The target is the bacterial protein ApaG.

Target sequence: MKKTDKIKVKAVTSYIAAQSDPAHHKFVWSYDITITNEGSEIVQLLHRYWRITDMTGKVEEVHGAGVVGLQPLIKPGREFTYTSYCQLTTPQGTMEGHYEIQNLEEEHFSVAIPKFILSAPSSITKTFRSRLH

Starting minibinder: MSPSWLYDFILERLEEQLEEKLRSFREEGDDPEELEQFVKYFAYQYKRVRYAKENGLSLKFLV

Folding the sequences together gives this model.
Amino acid sequence: MKKTDKIKVKAVTSYIAAQSDPAHHKFVWSYDITITNEGSEIVQLLHRYWRITDMTGKVEEVHGAGVVGLQPLIKPGREFTYTSYCQLTTPQGTMEGHYEIQNLEEEHFSVAIPKFILSAPSSITKTFRSRLH
Amino acid sequence: MSPSWLYDFILERLEEQLEEKLRSFREEGDDPEELEQFVKYFAYQYKRVRYAKENGLSLKFLV
Repeated sequence: MKKTDKIKVKAVTSYIAAQSDPAHHKFVWSYDITITNEGSEIVQLLHRYWRITDMTGKVEEVHGAGVVGLQPLIKPGREFTYTSYCQLTTPQGTMEGHYEIQNLEEEHFSVAIPKFILSAPSSITKTFRSRLH
Repeated sequence: MSPSWLYDFILERLEEQLEEKLRSFREEGDDPEELEQFVKYFAYQYKRVRYAKENGLSLKFLV
């Protein structure tokens, strides 16, 4: 079993209606990421990559050190959770990417962030689609 | 440019997370090292959000 198979990534998203403005093509979500270390060694999150795709197919990419200003250490059997936010100009899209991690021997591994969907309520999406006509 | 209300919302949510983490530590005796890491997360993220708010940066800055 590969070392990266022991690091689990889960995402939970929420549409933030009060902070969105569909009339001006502003759609905001929070996303909560949980990174769980099911392995036997301490790991450190070094870098993140995001590929963000809106419903028109437009892609934006983000590269950066760590997450939320940190390069957290995650002990075996423990997890690190953080919240951040994403704005799109469409009521639907996706996020996916990976983290680069290392162990204490400075071996580097890439851990996938499985693709997840950003979706506004269907009434908002239906209104948006009707205005494209 | 994101409106300042979004950043105020984010700062308020961060403060709520800190209060919950401190309560959990006092009541359940969580690992002190994990509390320290959470406090560091809070301090860094709070500064980043305030910086974005004060400089009118887009939300992409936080992704």

All structures and binding effects here are computed predictions, and none has been measured.

## Round 1: S2N and I10A

Q: Do the binder mutations S2N and I10A do anything to predicted binding?

A: Yes, they weaken it greatly against the reference, the best design so far, which here is the starting one. S2 only grazes target K26 and Q87, while I10, in the first helix, packs against target Y85. Alanine probably leaves that ring poorly covered, but the variant has no reliable pose to check.

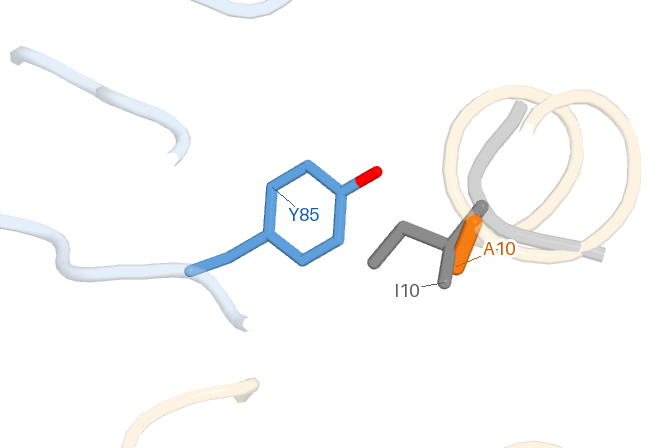
I10A beside target Y85, laid onto the reference pose, with the old side chain gray, the new one orange and target residues blue. In every panel, a dashed line is a polar contact in that particular model; the text counts only contacts that most of the models share.

## Round 2: F9L, Y44V and Q45E

Q: Is the variant with F9L, Y44V and Q45E a stronger binder than the reference?

A: No, it is predicted to be far weaker. F9 rests on target I16, Q19 and Y85. In the second helix, Y44 covers target G69 and L70, and Q45 touches target V68 and hydrogen-bonds to the T83 backbone. No dependable pose emerges, so the lost rings and the added charge all remain suspects.

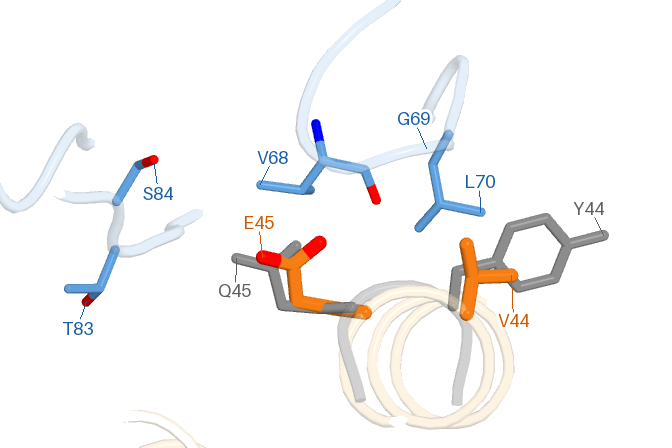
Y44V and Q45E near target V68, G69, L70, T83 and S84.

## Round 3: W5F and Q17V

Q: Do W5F and Q17V improve binding?

A: No, predicted binding gets worse. Position 5 only brushes target Q19 with either ring. Valine cannot make Q17's hydrogen bond to target T83, and binder Y41 also loses its bond to that residue's backbone, which together may explain the drop.

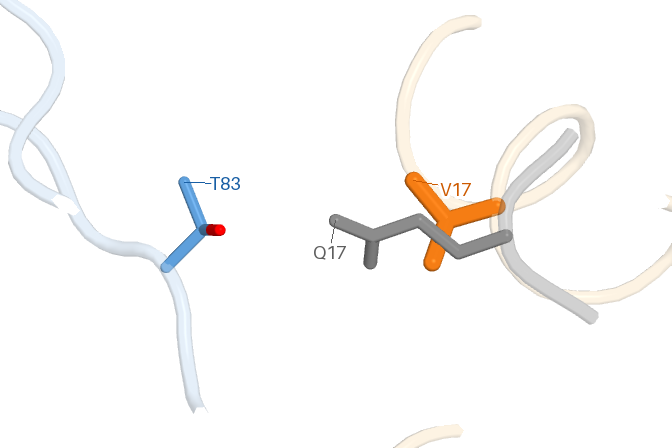
Q17V beside target T83.

## Round 4: W5M, F9G and Q37R

Q: What effect do W5M, F9G and Q37R have on affinity?

A: Predicted affinity falls sharply. M5 stays peripheral, but glycine gives up F9's packing and tends to destabilize helices. Q37 lies against target P72 and hydrogen-bonds to the L73 backbone, whereas arginine finds no lasting partner. Either loss could be costly.

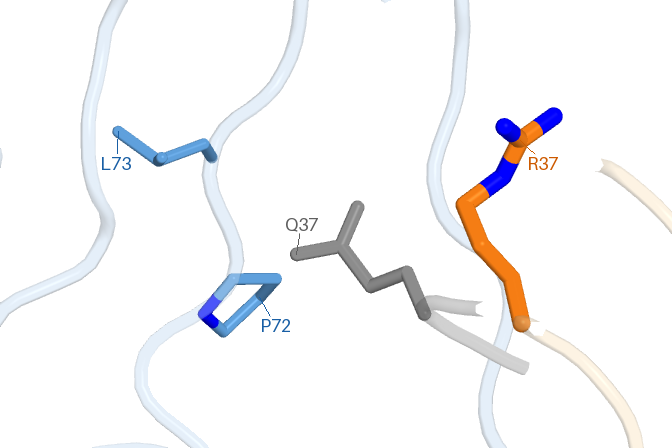
Q37R near target P72 and L73.

## Round 5: R13G, Y41F and V63L

Q: Would the variant with R13G, Y41F and V63L bind less well than the reference?

A: Yes, it is expected to bind less well. F41 keeps the ring packing but lacks the hydroxyl that bonds to the target's T83 backbone. At the binder's tail, L63 trades packing on target W50 for Y31 and I52, and loses a backbone hydrogen bond to Y31. Position 13 stays marginal, though glycine may loosen its helix. No single culprit stands out.

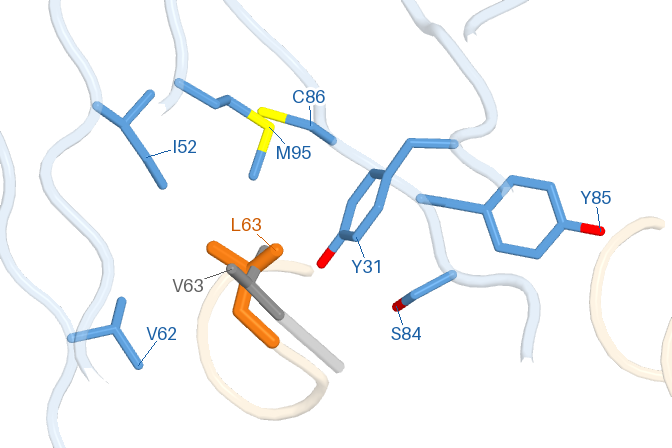
V63L among target residues including Y31, I52 and V62.

## Round 6: Q17E and Q45D

Q: Do Q17E and Q45D hurt or help binding?

A: They hurt badly in the prediction. E17 loses the hydrogen bond to target T83, and D45 still touches target V68 but no longer bonds to the T83 backbone. A likely reason is that glutamine can donate hydrogen bonds, which charged carboxylates cannot.

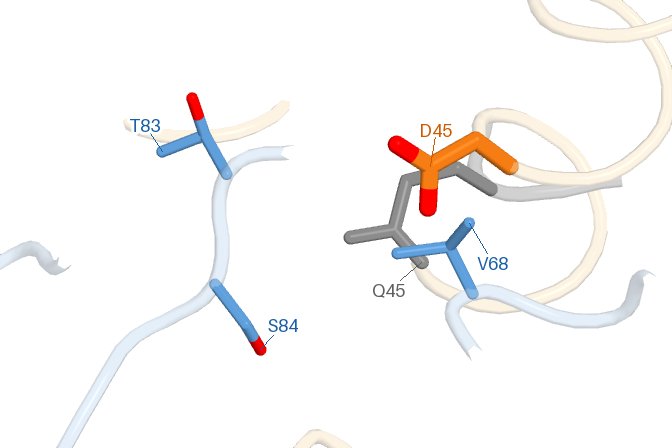
Q45D near target V68, T83 and S84.

## Round 7: K40M

Q: Does K40M do anything to binding?

A: Yes, it strengthens predicted binding, and the variant becomes the reference. Both residues pack against target L70 from the second helix, but uncharged methionine is plausibly the better neighbor for leucine. The gain comes even though binder Q17 loses its bond to target T83, and binder E34 its salt bridge to target R78.

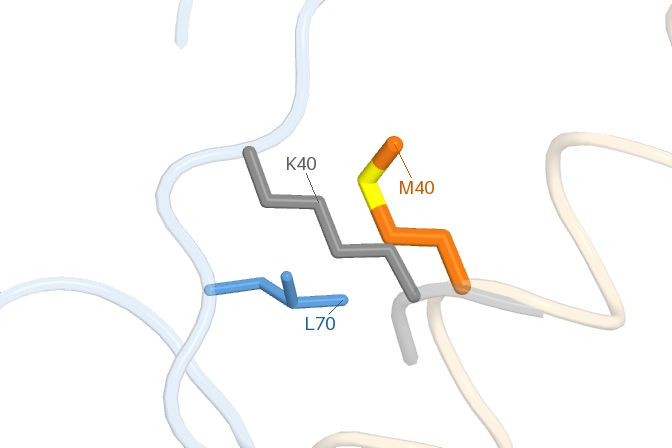
K40M beside target L70.

## Round 8: F38Y and Y41F

Q: Is the variant with F38Y and Y41F a stronger binder than the reference?

A: Yes, it is modelled as stronger, and both mutations carry forward. F38 has no stable contact, whereas Y38 packs on target F80 and hydrogen-bonds to the T81 backbone, presumably through its new hydroxyl. F41 gives up the T83 backbone bond and shifts from target V68 to L70, staying on F80 and Y82. Y38 is a tempting explanation, but it is not tested alone.

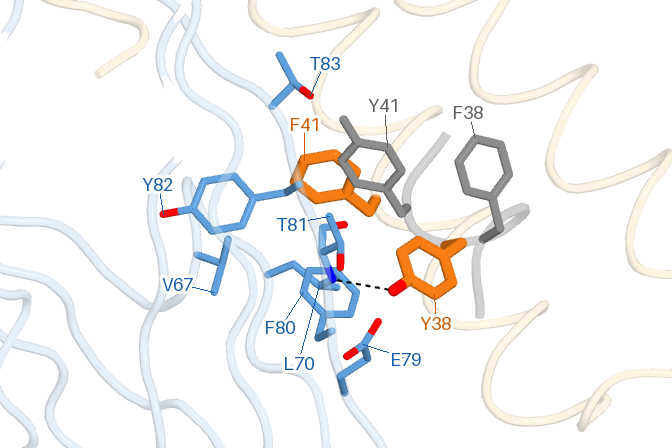
Y41F and F38Y near target residues including L70, F80, T81 and Y82.

## Round 9: L6M, F9M and R48K

Q: Do L6M, F9M and R48K improve binding?

A: No, predicted binding is much worse, with no trustworthy pose. In the reference, L6 packs on target Q19 and V28, and F9 on target I16 and Q19. Flexible methionines may fit these spots less snugly. Binder R48 sits near the target's own R48, and lysine would keep that like-charge pairing.

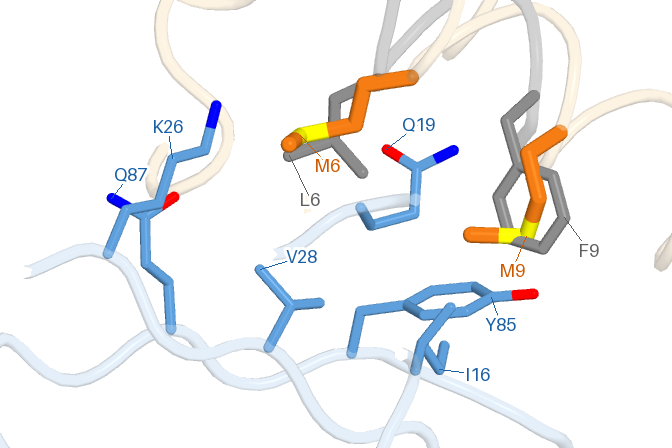
L6M and F9M near target residues including I16, Q19 and V28.

## Round 10: Y44A

Q: What effect does Y44A have on affinity?

A: None is discernible in the prediction, so the reference stays. Y44 lies on target G69, and alanine touches L70 instead. Binder Q45 gains a bond to the target's T83 backbone while binder Y38 loses its contacts. The large ring at 44 appears dispensable.

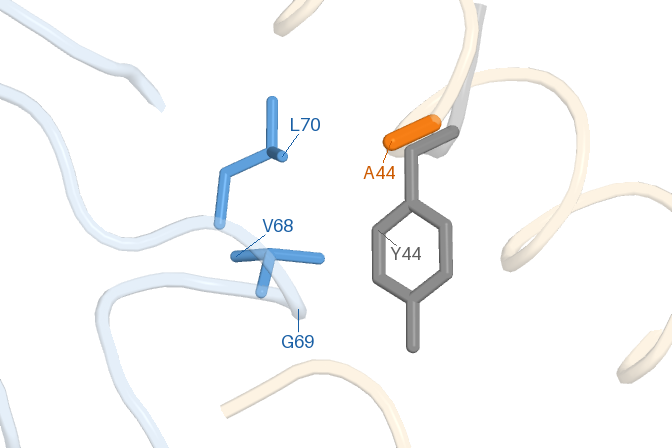
Y44A near target V68, G69 and L70.

## Round 11: E33K

Q: Would the E33K variant bind less well than the reference?

A: Yes, its predicted binding is weaker. E33, early in the second helix, forms a salt bridge with target K75, and lysine makes no steady contact. The reversal probably turns attraction into repulsion.

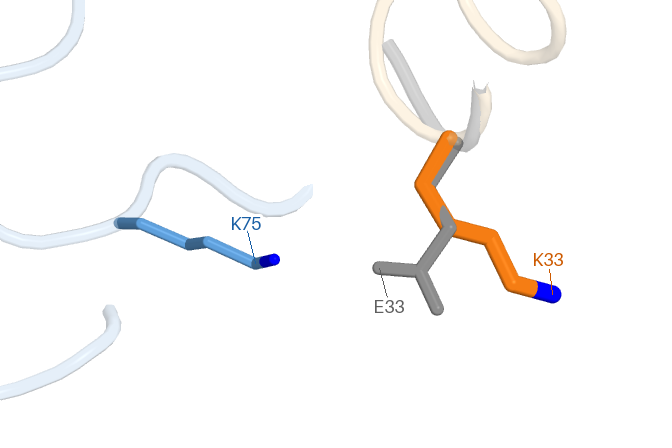
E33K beside target K75.

## Round 12: I10V and D31Q

Q: Do I10V and D31Q hurt or help binding?

A: They are predicted to hurt. The smaller V10 still reaches target Y85. In the loop between the helices, D31 forms a salt bridge with target K75, while neutral glutamine rests on target R78 instead. Losing the charge pair would fit round 11, though valine may contribute.

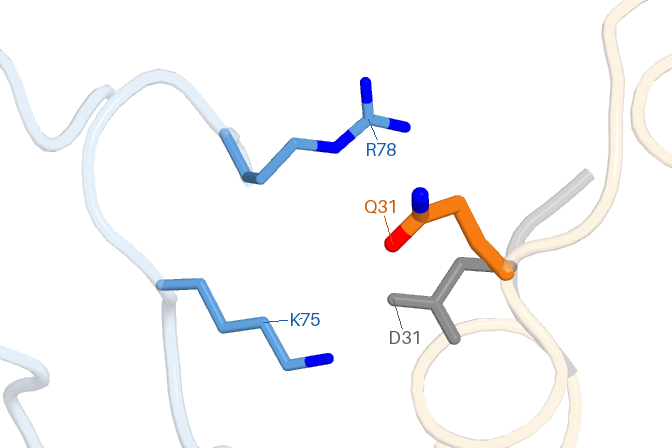
D31Q near target K75 and R78.

## Round 13: P3L, E28K and F42Y

Q: Do P3L, E28K and F42Y do anything to binding?

A: Yes, they strengthen predicted binding, and all three join the reference. Position 3 only skims target K26 before and after, and positions 28 and 42, in the first and second helices, have no stable target contacts. Binder R48 gains packing on target V68, but the contacts do not really explain the improvement.

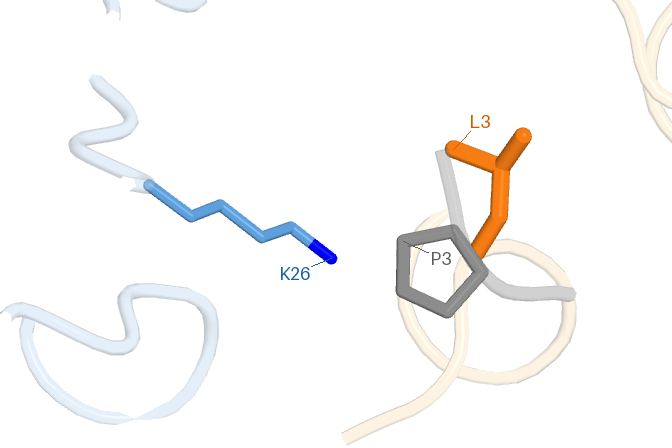
P3L beside target K26.

## Round 14: F41V and Y44K

Q: Is the variant with F41V and Y44K a stronger binder than the reference?

A: No, it is computed to be much weaker. V41 keeps target L70 and F80 but no longer reaches Y82, and K44 touches target L70 in place of G69. Since position 44 tolerates alanine, the short valine is the likelier cause.

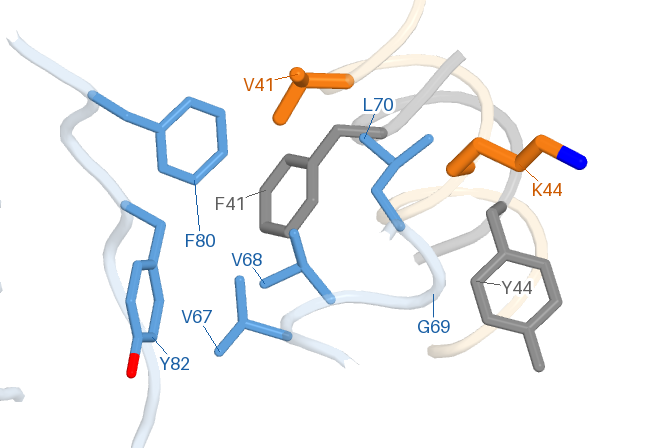
F41V and Y44K near target residues including G69, L70, F80 and Y82.

## Round 15: F41L

Q: Does F41L improve binding?

A: No, it is roughly neutral in the prediction and is not kept. Leucine packs on target L70, F80 and Y82, just as phenylalanine does. This hydrophobic patch seems to need reach more than an aromatic ring.

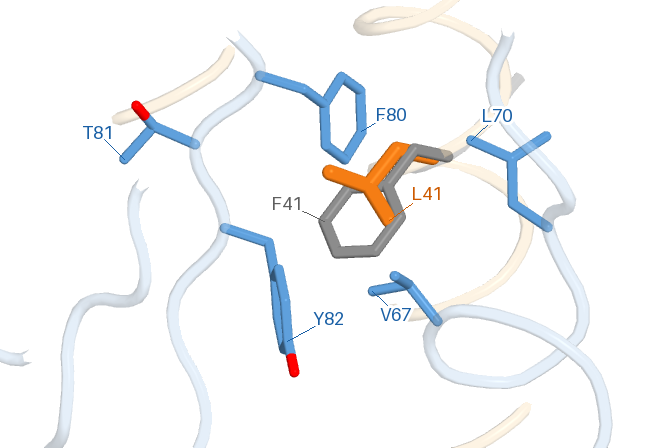
F41L near target residues including L70, F80 and Y82.

## Round 16: V39I

Q: What effect does V39I have on affinity?

A: Predicted affinity is essentially unchanged, and the reference stands. Neither residue makes steady contact with the target from this spot in the second helix, so the extra carbon likely has little to offer.

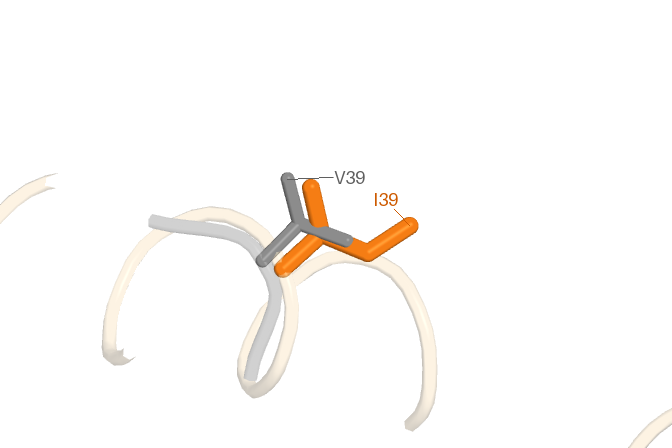
V39I, with no target residue close enough to draw.

## Round 17: Y44R

Q: Would the Y44R variant bind less well than the reference?

A: No, it is expected to bind about as well, and Y44 stays. Arginine replaces the ring's packing on target G69 with a hydrogen bond to its backbone, apparently an even trade.

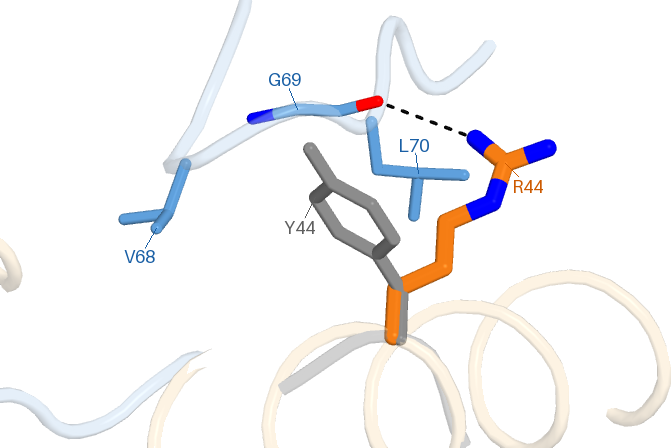
Y44R near target V68, G69 and L70.

## What ApaG wants from a binder

The best design comes from round 13 and carries P3L, E28K, F38Y, K40M, Y41F and F42Y. It is predicted to bind far better than the starting design, with a confidently modelled interface.

Final sequence: MSLSWLYDFILERLEEQLEEKLRSFREKGDDPEELEQYVMFYAYQYKRVRYAKENGLSLKFLV

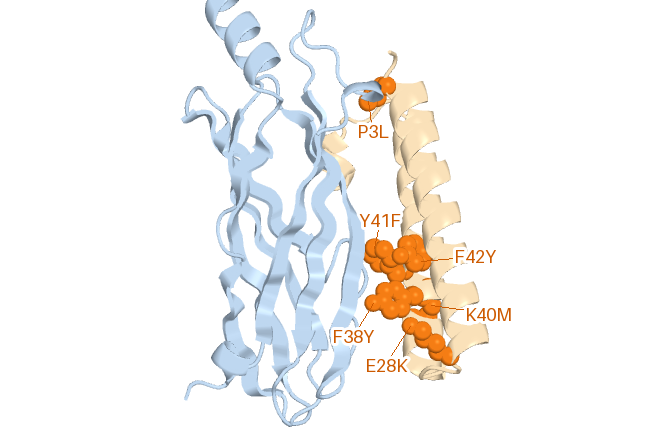
The final complex, with the target pale blue, the binder pale orange and the mutated side chains as orange spheres.

On the binder's second helix, the predictions favor phenylalanine or leucine at 41 to span target L70, F80 and Y82. They prefer methionine to lysine at 40, although its L70 contact does not persist in the final model. Tyrosine at 38 appears to suit target F80 and T81, while position 44 accepts tyrosine, alanine or arginine.

They also favor acidic binder residues at 31 and 33, facing target K75, and glutamines at 17, 37 and 45. On the first helix, hydrophobic L6, F9 and I10 cover target I16, Q19, V28 and Y85, and the binder's tail adds packing through L59 and V63. Most of these preferences are inferred from combined mutations.

The clearest thing to avoid is a positive charge at 33. Shrinking 9 or 10, putting valine at 41, and placing acids at 17 or 45 also accompany weaker predicted binding.